# Mutations at the interface of a nanobody and a stress-response A/B barrel protein

The starting design was a nanobody that lay across helical, strand and loop segments of its target, a stress-response A/B barrel domain-containing protein from Dothideomycetes. All structures and binding effects were computed rather than measured. Numbering runs sequentially along each chain and follows no antibody scheme.

Target sequence: MPKIVRLTFFKIGDKDTIQEVIGLYSTLAQDATKDGKQYIQLSQASAPYEDHRNQGYNLMARCVFDSLTDMEYFDQADEVHAGIKKQLMPKFEARPLIIYSDMQ

Starting nanobody: EVQLVESGGGVVQPGGSLRLSCAASGFALDNYFTYWYRQAAGIERELIASIVGKSHKEYVDSVKGRFTISRDNSENTMYLQMNSLRAEDTGLYYCAATNDWTLFYDDPRYIKYWGQGTLVTVSS

Backbone model:
């Protein structure tokens, strides 16, 4: 089964929150576990370059999983990700965009 | 313990107005994405309005310009002001909330907290 690449694009109005979240994503693959084992193959976030084509998105995250089941665990059960979710929740200026596909 | 309690439903004429309330307990509404859904008989719940983040409001086209969602954080209460009501607005109205934006795709199966609903009937 191909790995899953997941992209999340955010509109966040608070620059300090953006930098905090970049830091949280940078350690997420090391800190998050499923049945006591690391399961996130890659996790990173960044602020895109300024460009009007960004359509107001100013924070992006990329995660790679071995399976859709691992991505579902990431969304439904992972406690480290839950902390990131809590940090971002009051800071959104719009709905985040979540896109995922097979990674070739 | 999280609870959402709707009130303000009733019977109104076409063209009339109602204001629905959703009182929350056990959590602060401003830390959640909050929604109004409605359900007409025989159909699935339909998202009609939302507050995302601090104050970003979204509406489906069928209610735009007629309905206004709002929130009073000091009373921990969300409102839906419904104006220019039509017969097709008849249904059971639910408030809903989630603290999980990854399950946010407007799918009621992923909404964590629901009220019990308040009935709005628009009839002549």
């Amino acid at each position: 089964m191909p790995k899953i690449v997941r992209l999340t694009f955010f509109k966040i109005g608070d620059k300090d929150t953006i930098q905090e979240v970049i830091g949280l994503y940078s350690t997420l693959a090391q800190d998050a576990t499923k049945d006591g084992k690391q399961y996130i193959q890659l996790s990173q976030a960044s602020a895109p370059y300024e460009d009007h084509r960004n359509q107001g998105y100013n924070l992006m995250a990329r995660c790679v999983f071995d399976s859709l089941t691992d991505m579902e665990y990431f969304d439904q059960a992972d406690e480290v990700h839950a902390g990131i979710k809590k940090q971002l929740m009051p800071k959104f200026e719009a709905r985040p965009l979540i896109i995922y596909s097979d990674m070739q | 313990e999280v609870q959402l309690v709707e009130s303000g439903g009733g019977v109104v004429q076409p063209g009339g107005s109602l204001r629905l309330s959703c009182a929350a307990s056990g959590f602060a509404l401003d830390n959640y994405f909050t929604y109004w859904y409605r359900q007409a008989a025989g159909i699935e719940r339909e998202l009609i309005a939302s507050i995302v983040g601090k104050s970003h409001k979204e509406y489906v086209d069928s209610v735009k310009g007629r309905f206004t969602i709002s929130r009073d954080n000091s009373e921990n209460t969300m409102y839906l002001q419904m104006n220019s009501l039509r017969a097709e607005d008849t249904g059971l109205y639910y408030c809903a909330a989630t603290n999980d934006w990854t399950l946010f795709y407007d799918d009621p199966r992923y909404i964590k907290y629901w009220g019990q609903g308040t009935l709005v009937t628009v009839s002549s």

The binder's CDR3 placed Trp101 among target residues Phe10, Lys85, Leu88, Met89, Phe92, Pro96 and Ile98, a largely hydrophobic patch. Its neighbours Asp100 and Thr102 engaged target Lys85, while Phe33 of CDR1 rested against target Met89 and Phe92. Target Arg95 formed salt bridges with binder Glu58 and Asp106 and lay against binder Val52 and Phe104. Each variant was made from the best design so far, the incumbent.

## V52L and Y105Q

V52L with Y105Q left predicted affinity about the same, and the starting design remained the incumbent. Binder Leu52 lay against target Arg95 as valine had. Gln105 gave up the tyrosine's marginal contact with target Ile98, which binder Thr102 now touched, so the interface changed little.

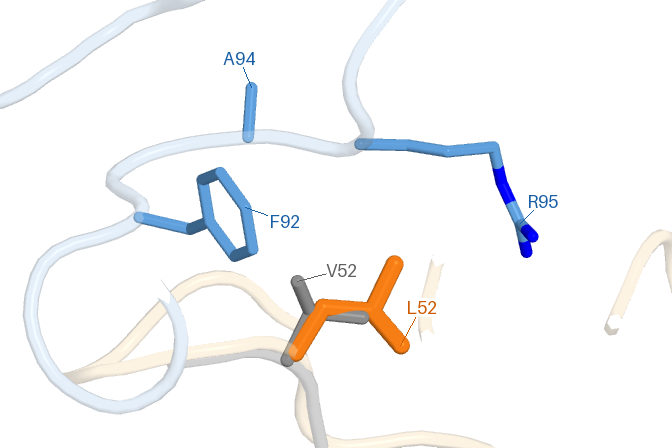
V52L is shown with the old side chain gray, the new one orange, and target Phe92, Ala94 and Arg95 blue. Only one of the repeated predictions is pictured each time, with dashes for its possible hydrogen bonds; the text counts only contacts that most of the models share.

## Y32I and N99A

Y32I and N99A came out level with the incumbent in the prediction and were not kept. Both binder positions only grazed target Met89 before and after mutation, which suggests that neither supplied much of the interface.

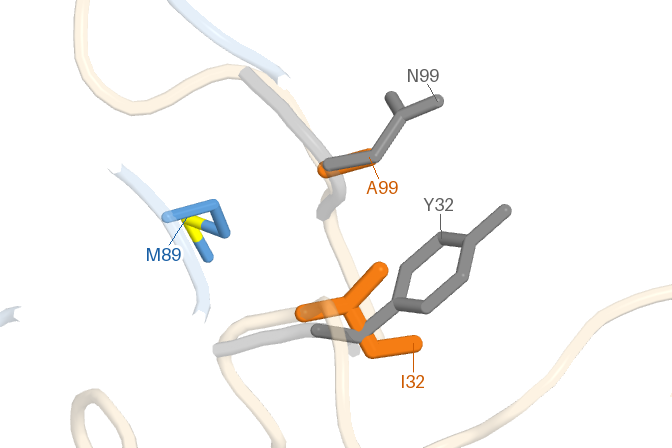
Y32I and N99A are shown with target Met89.

## E58Y and D106I

The pair E58Y and D106I was computed to be highly unfavorable and was discarded. Both binder carboxylates had formed salt bridges with target Arg95, and the variant could not be placed reliably. Losing charge complementarity to the arginine is a plausible cause, although the two mutations were not tested separately.

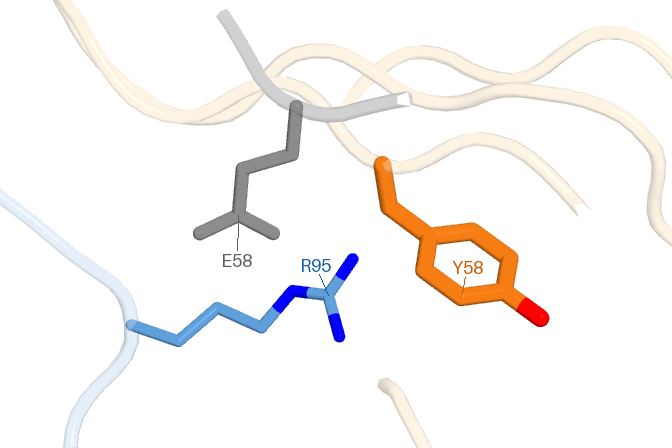
E58Y is shown with target Arg95.

## S55T and W101Y

With S55T and W101Y, the modelled interaction grew stronger, and this variant became the incumbent. Binder Tyr101 retained most of the tryptophan's packing but lost target Ile98 and a hydrogen bond to the target Lys85 backbone. Binder Thr55 brushed target Glu93, where serine had made no consistent contact. The smaller ring may have fitted more comfortably, but these contacts do not explain the gain.

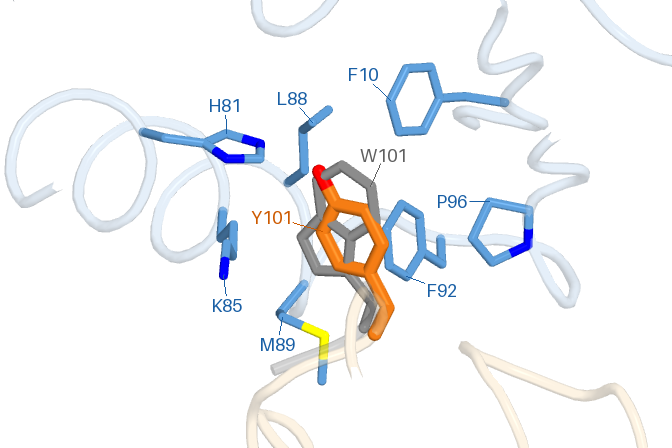
W101Y appears among target residues including Phe10, Lys85, Leu88, Met89 and Phe92.

## V52W, T55Y, D100Q and Y101W

Predicted affinity was far lower with V52W, T55Y, D100Q and Y101W, and the incumbent stood. No dependable binding geometry emerged. Tryptophan at binder position 101 had been tolerated in the starting design, so its return alone seems an insufficient explanation. Added bulk in CDR2, or removal of the charge paired with target Lys85, may have contributed.

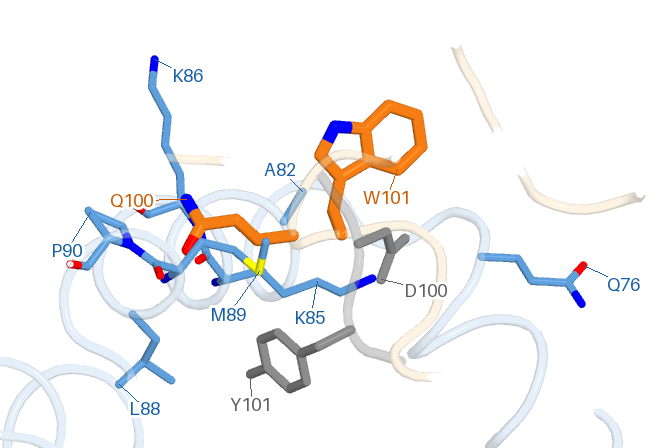
Y101W and D100Q are laid onto the earlier design's pose near target Gln76, Lys85 and Met89.

## V52L, F104P and Y110L

V52L, F104P and Y110L came out far ahead in the prediction and were carried forward. Binder Leu52 kept its packing against target Arg95 and added a main-chain hydrogen bond to it. The backbones of binder Lys54 and Thr55 also paired with that of target Glu93, and binder Phe33 reached target Arg95.

Binder positions 104 and 110 had no consistent target contact in either the incumbent or the variant. Since V52L had brought no gain in its earlier combination, the improvement may reflect a joint change in loop shape that aligned CDR2 with the target backbone.

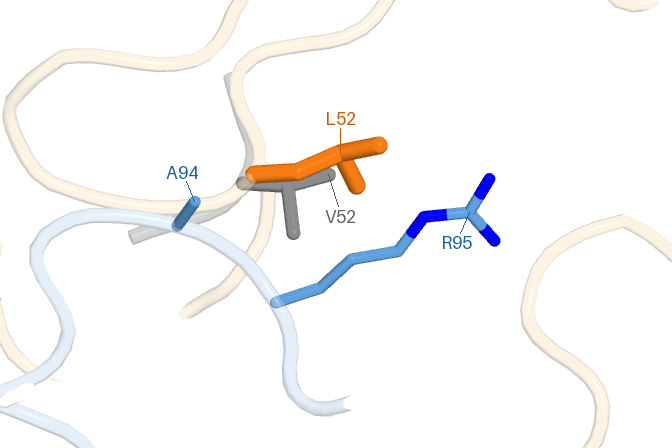
V52L is shown with target Ala94 and Arg95.

## N31D, H56G, K57R and Y105E

Together, N31D, H56G, K57R and Y105E raised predicted affinity and formed the new incumbent. Binder Gly56 exchanged the histidine's packing against target Ala94 for a main-chain hydrogen bond with target Glu93, perhaps because glycine permits backbone angles that other residues resist.

Binder Asp31 stayed against target Pro90, Arg57 remained off the interface, and Glu105 lost the tyrosine's hydrogen bond and most of its packing with target Arg95. Meanwhile, target Gln76 gained hydrogen bonds with binder Asp100 and Thr102 and packing with binder Leu103. No single mutation can be credited.

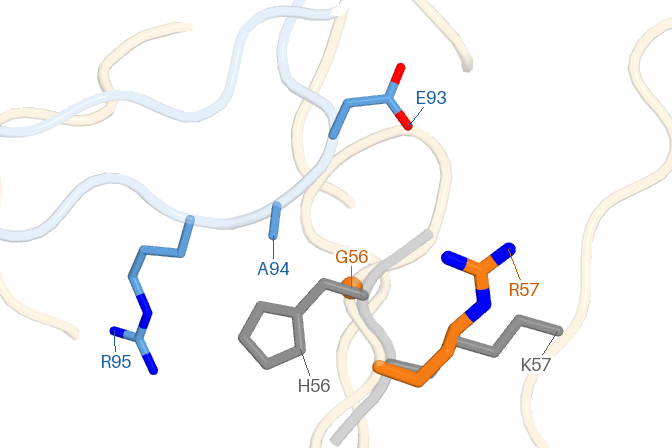
H56G and K57R appear with target Glu93, Ala94 and Arg95.

## D31V, L52S, G53K and T55G

The modelled interaction became much weaker with D31V, L52S, G53K and T55G, and none was kept. Binder Val31 still met target Pro90, and Lys53 bonded to that proline's backbone, but binder Ser52 and Gly55 disengaged. Binder Lys54 and Gly56 lost backbone bonds, and Glu58 its salt bridge. A new salt bridge from Lys54 to target Glu93 apparently did not compensate.

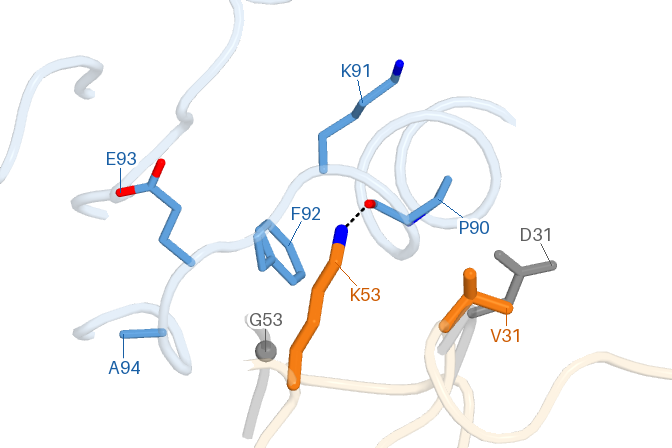
G53K and D31V are shown with the target segment from Pro90 to Ala94.

## F33L and Y101F

F33L with Y101F fell far behind the incumbent in the prediction. Binder Leu33 no longer reached target Pro96, and binder Phe101 lost target Leu88. CDR2 also rearranged its backbone bonds. Both mutations preserved hydrophobicity, so exact shape, or the tyrosine hydroxyl, probably mattered at this patch.

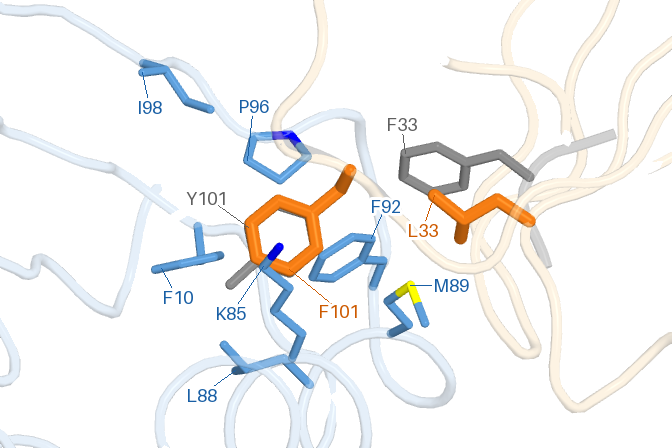
Y101F and F33L appear among target residues including Leu88, Met89, Phe92 and Pro96.

## K54Y, G56L and N99F

K54Y, G56L and N99F were computed to be strongly unfavorable and were dropped. Binder Tyr54 and Leu56 settled against target Pro90 and Ala94, respectively, while binder positions 54 to 56 lost their backbone bonds to target Glu93. Binder Phe99 only skimmed target Met89. Side-chain packing seemed a poor substitute for backbone pairing.

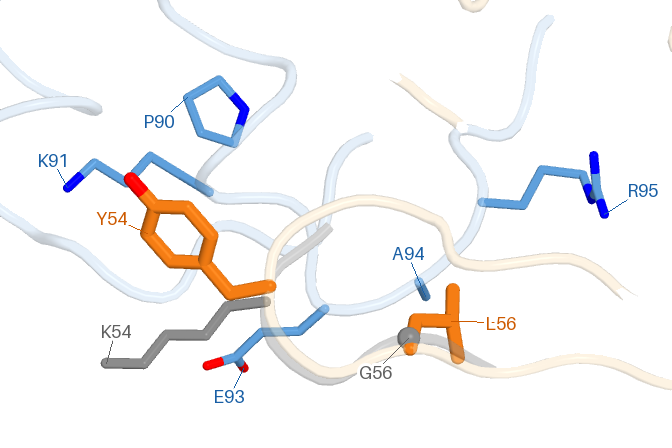
K54Y and G56L are shown near target Pro90, Glu93 and Ala94, with the old binder laid onto the new pose.

## D31N, Y101P and R109E

D31N, Y101P and R109E sharply lowered predicted affinity, leaving the incumbent in place. Binder Pro101 lacked the tyrosine's reach to target Phe10 and Leu88. Reversing the charge at binder position 109 removed a salt bridge with target Glu72, and binder Asn31 loosened from target Pro90. CDR3 contacts with target Gln76 also vanished, so several losses could have contributed.

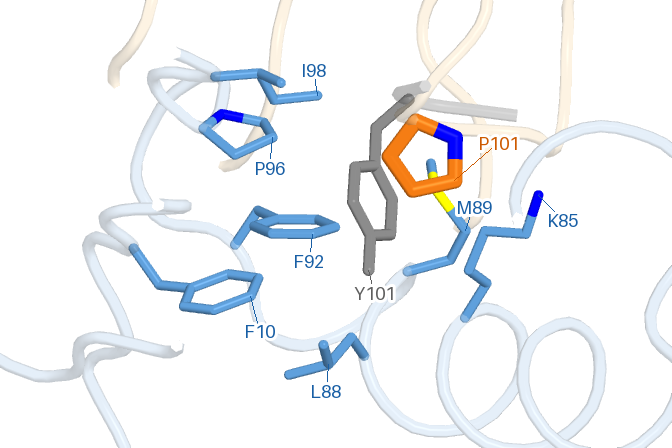
Y101P is shown with target residues including Phe10, Lys85 and Leu88.

## D30G, D31N and Y101P

The variant carrying D30G, D31N and Y101P finished far behind the incumbent in the prediction. Binder Pro101 again missed target Phe10 and Leu88, CDR1 withdrew partly from target Pro90, and the contacts with target Gln76 disappeared. Binder Arg109 was unchanged this time, which points toward the shared mutations without separating them.

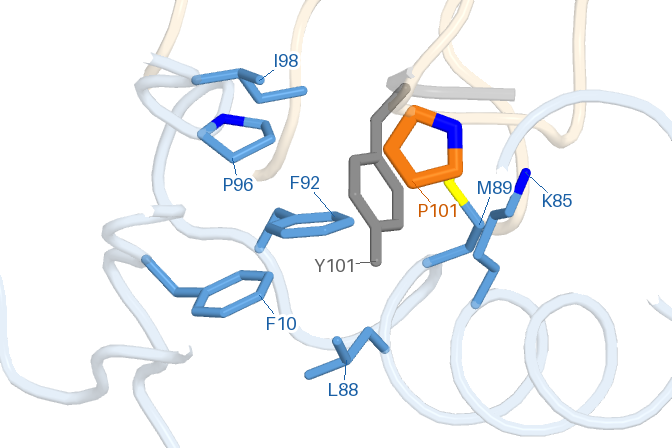
Y101P appears with target residues including Phe10, Leu88 and Phe92.

## Y32L, T98K, D100E and Y101R

Y32L, T98K, D100E and Y101R greatly weakened the modelled interaction and were not retained. The complex was too uncertain for its contacts to be read. Arginine at binder position 101 would bring a positive charge to a hydrophobic patch beside target Lys85, a likely but unisolated penalty.

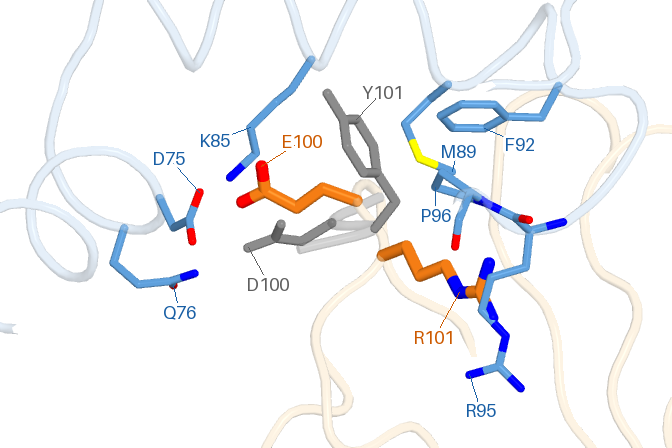
Y101R and D100E are laid onto the earlier design's pose near target Gln76, Lys85, Met89 and Phe92.

## Y32M, T98M and T102Y

With Y32M, T98M and T102Y, predicted affinity was much lower than the incumbent's. Both methionines stayed at the fringe of target Met89. Binder Tyr102 gained packing against target His81 and Ile98 but lost the threonine's hydrogen bonds to target Gln76 and Lys85. Binder Thr55 also lost its bonds to target Glu93, suggesting that the larger side chain may have disturbed how the nanobody sat.

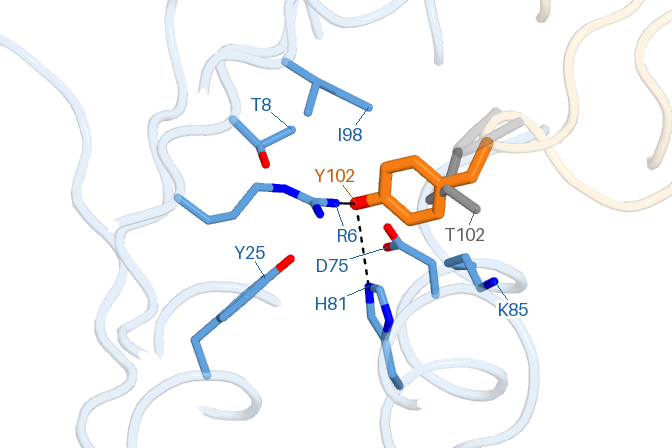
T102Y is shown with target residues including Asp75, His81, Lys85 and Ile98.

## T55G and R109E

T55G and R109E were computed to be very unfavorable, and the incumbent held. Binder Gly55 lost the hydrogen bonds to target Glu93, binder Glu109 lost the salt bridge to target Glu72, and CDR3 released target Gln76. Extra flexibility in CDR2 and repulsion between the acidic side chains are both plausible causes.

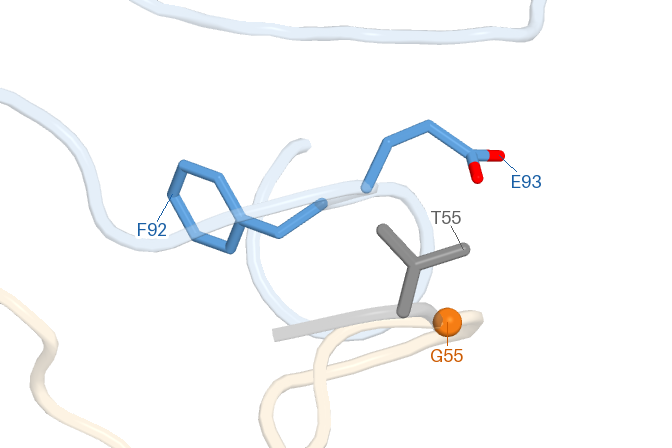
T55G appears with target Phe92 and Glu93.

## D31F, F33Y, K54H and T55N

The prediction placed D31F, F33Y, K54H and T55N far behind the incumbent. Binder Phe31 kept its contact with target Pro90, but binder Tyr33 lost target Pro96. Binder His54 shifted a backbone bond from target Glu93 to Pro90, and binder Asn55 still bonded to Glu93 without pairing main chains. CDR3 lost contacts with target Gln76 and Leu88, consistent with a disturbance spreading across the interface.

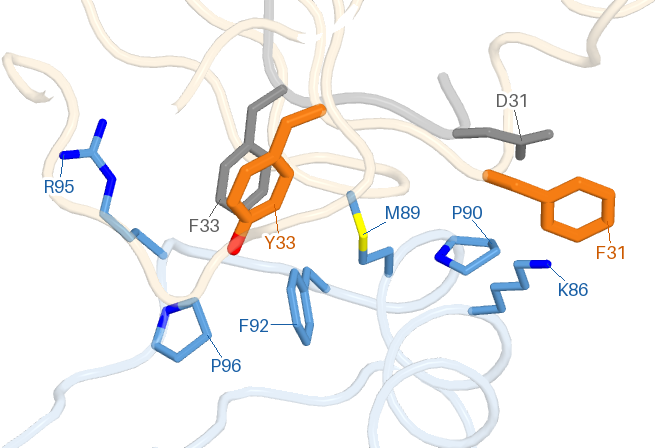
F33Y and D31F are shown with target residues including Met89, Pro90, Phe92 and Pro96.

## G53R, D100E and L103Q

G53R, D100E and L103Q made the modelled interaction far weaker and were set aside. Binder Glu100 preserved the salt bridge to target Lys85, but both it and Gln103 lost target Gln76. Binder Arg53 engaged target Pro90 while binder positions 54 to 56 lost backbone bonds. The G53K variant had behaved similarly, suggesting that a long side chain here displaces CDR2.

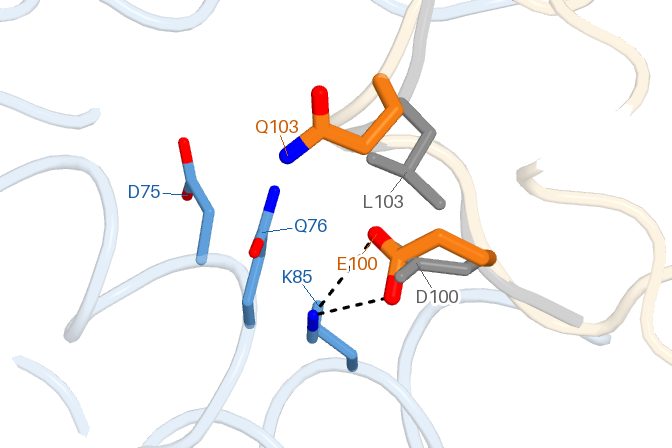
D100E and L103Q appear with target Asp75, Gln76 and Lys85.

## D30I, F33M, L52W and G53W

Predicted affinity dropped steeply with D30I, F33M, L52W and G53W, and the incumbent was retained. Both tryptophans found packing against target Phe92, yet binder positions 52 and 54 to 56 lost main-chain bonds. Binder Met33 kept only target Met89, and binder Ile30 made no lasting contact. Added bulk in CDR2 again seemed to come at the expense of backbone pairing.

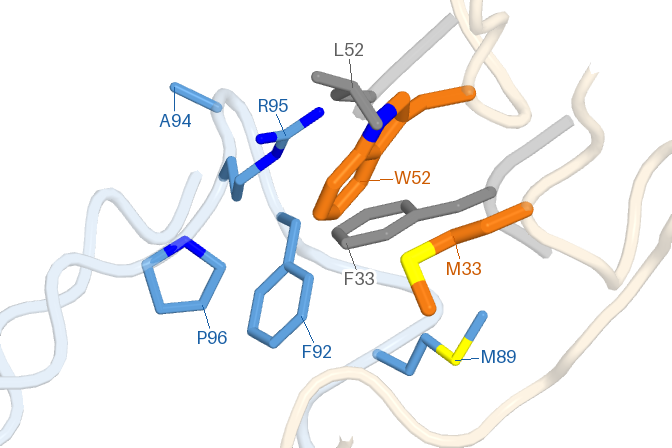
L52W and F33M are shown with target residues including Met89, Phe92, Arg95 and Pro96.

## The final design and what the target favors

The best design combined N31D, V52L, S55T, H56G, K57R, W101Y, F104P, Y105E and Y110L. Its interface was modelled with confidence, and its predicted affinity was far higher than that of the starting nanobody.

Final sequence: EVQLVESGGGVVQPGGSLRLSCAASGFALDDYFTYWYRQAAGIERELIASILGKTGREYVDSVKGRFTISRDNSENTMYLQMNSLRAEDTGLYYCAATNDYTLPEDDPRLIKYWGQGTLVTVSS

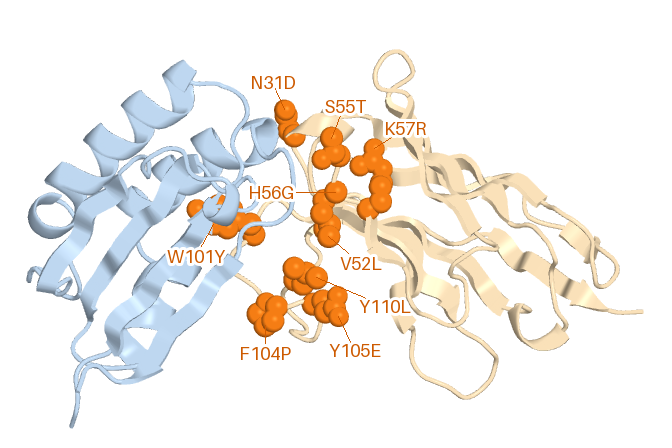
The whole final complex is shown with the target pale blue, the binder pale orange and the side chains that differ from the start as orange spheres.

Because the mutations came in groups, preferences at single positions remain inferences. The predictions favor a CDR2 that pairs its backbone with target Phe92, Glu93 and Arg95, here through binder Leu52, Lys54, Thr55 and Gly56, with glycine kept at 53. They also favor well-fitted aromatics, binder Tyr101 and Phe33, over the hydrophobic patch around target Met89, Phe92 and Pro96.

Around this core, they favor complementary charges: binder Glu58 for target Arg95, Asp100 for target Lys85, and Arg109 for target Glu72. A small hydrogen-bonding residue at binder position 102, here threonine, suits target Gln76 and Lys85. The changes they advise against are bulky replacements in CDR2, proline or a positive charge at binder position 101, and removal or reversal of the paired charges at 58, 100 and 109.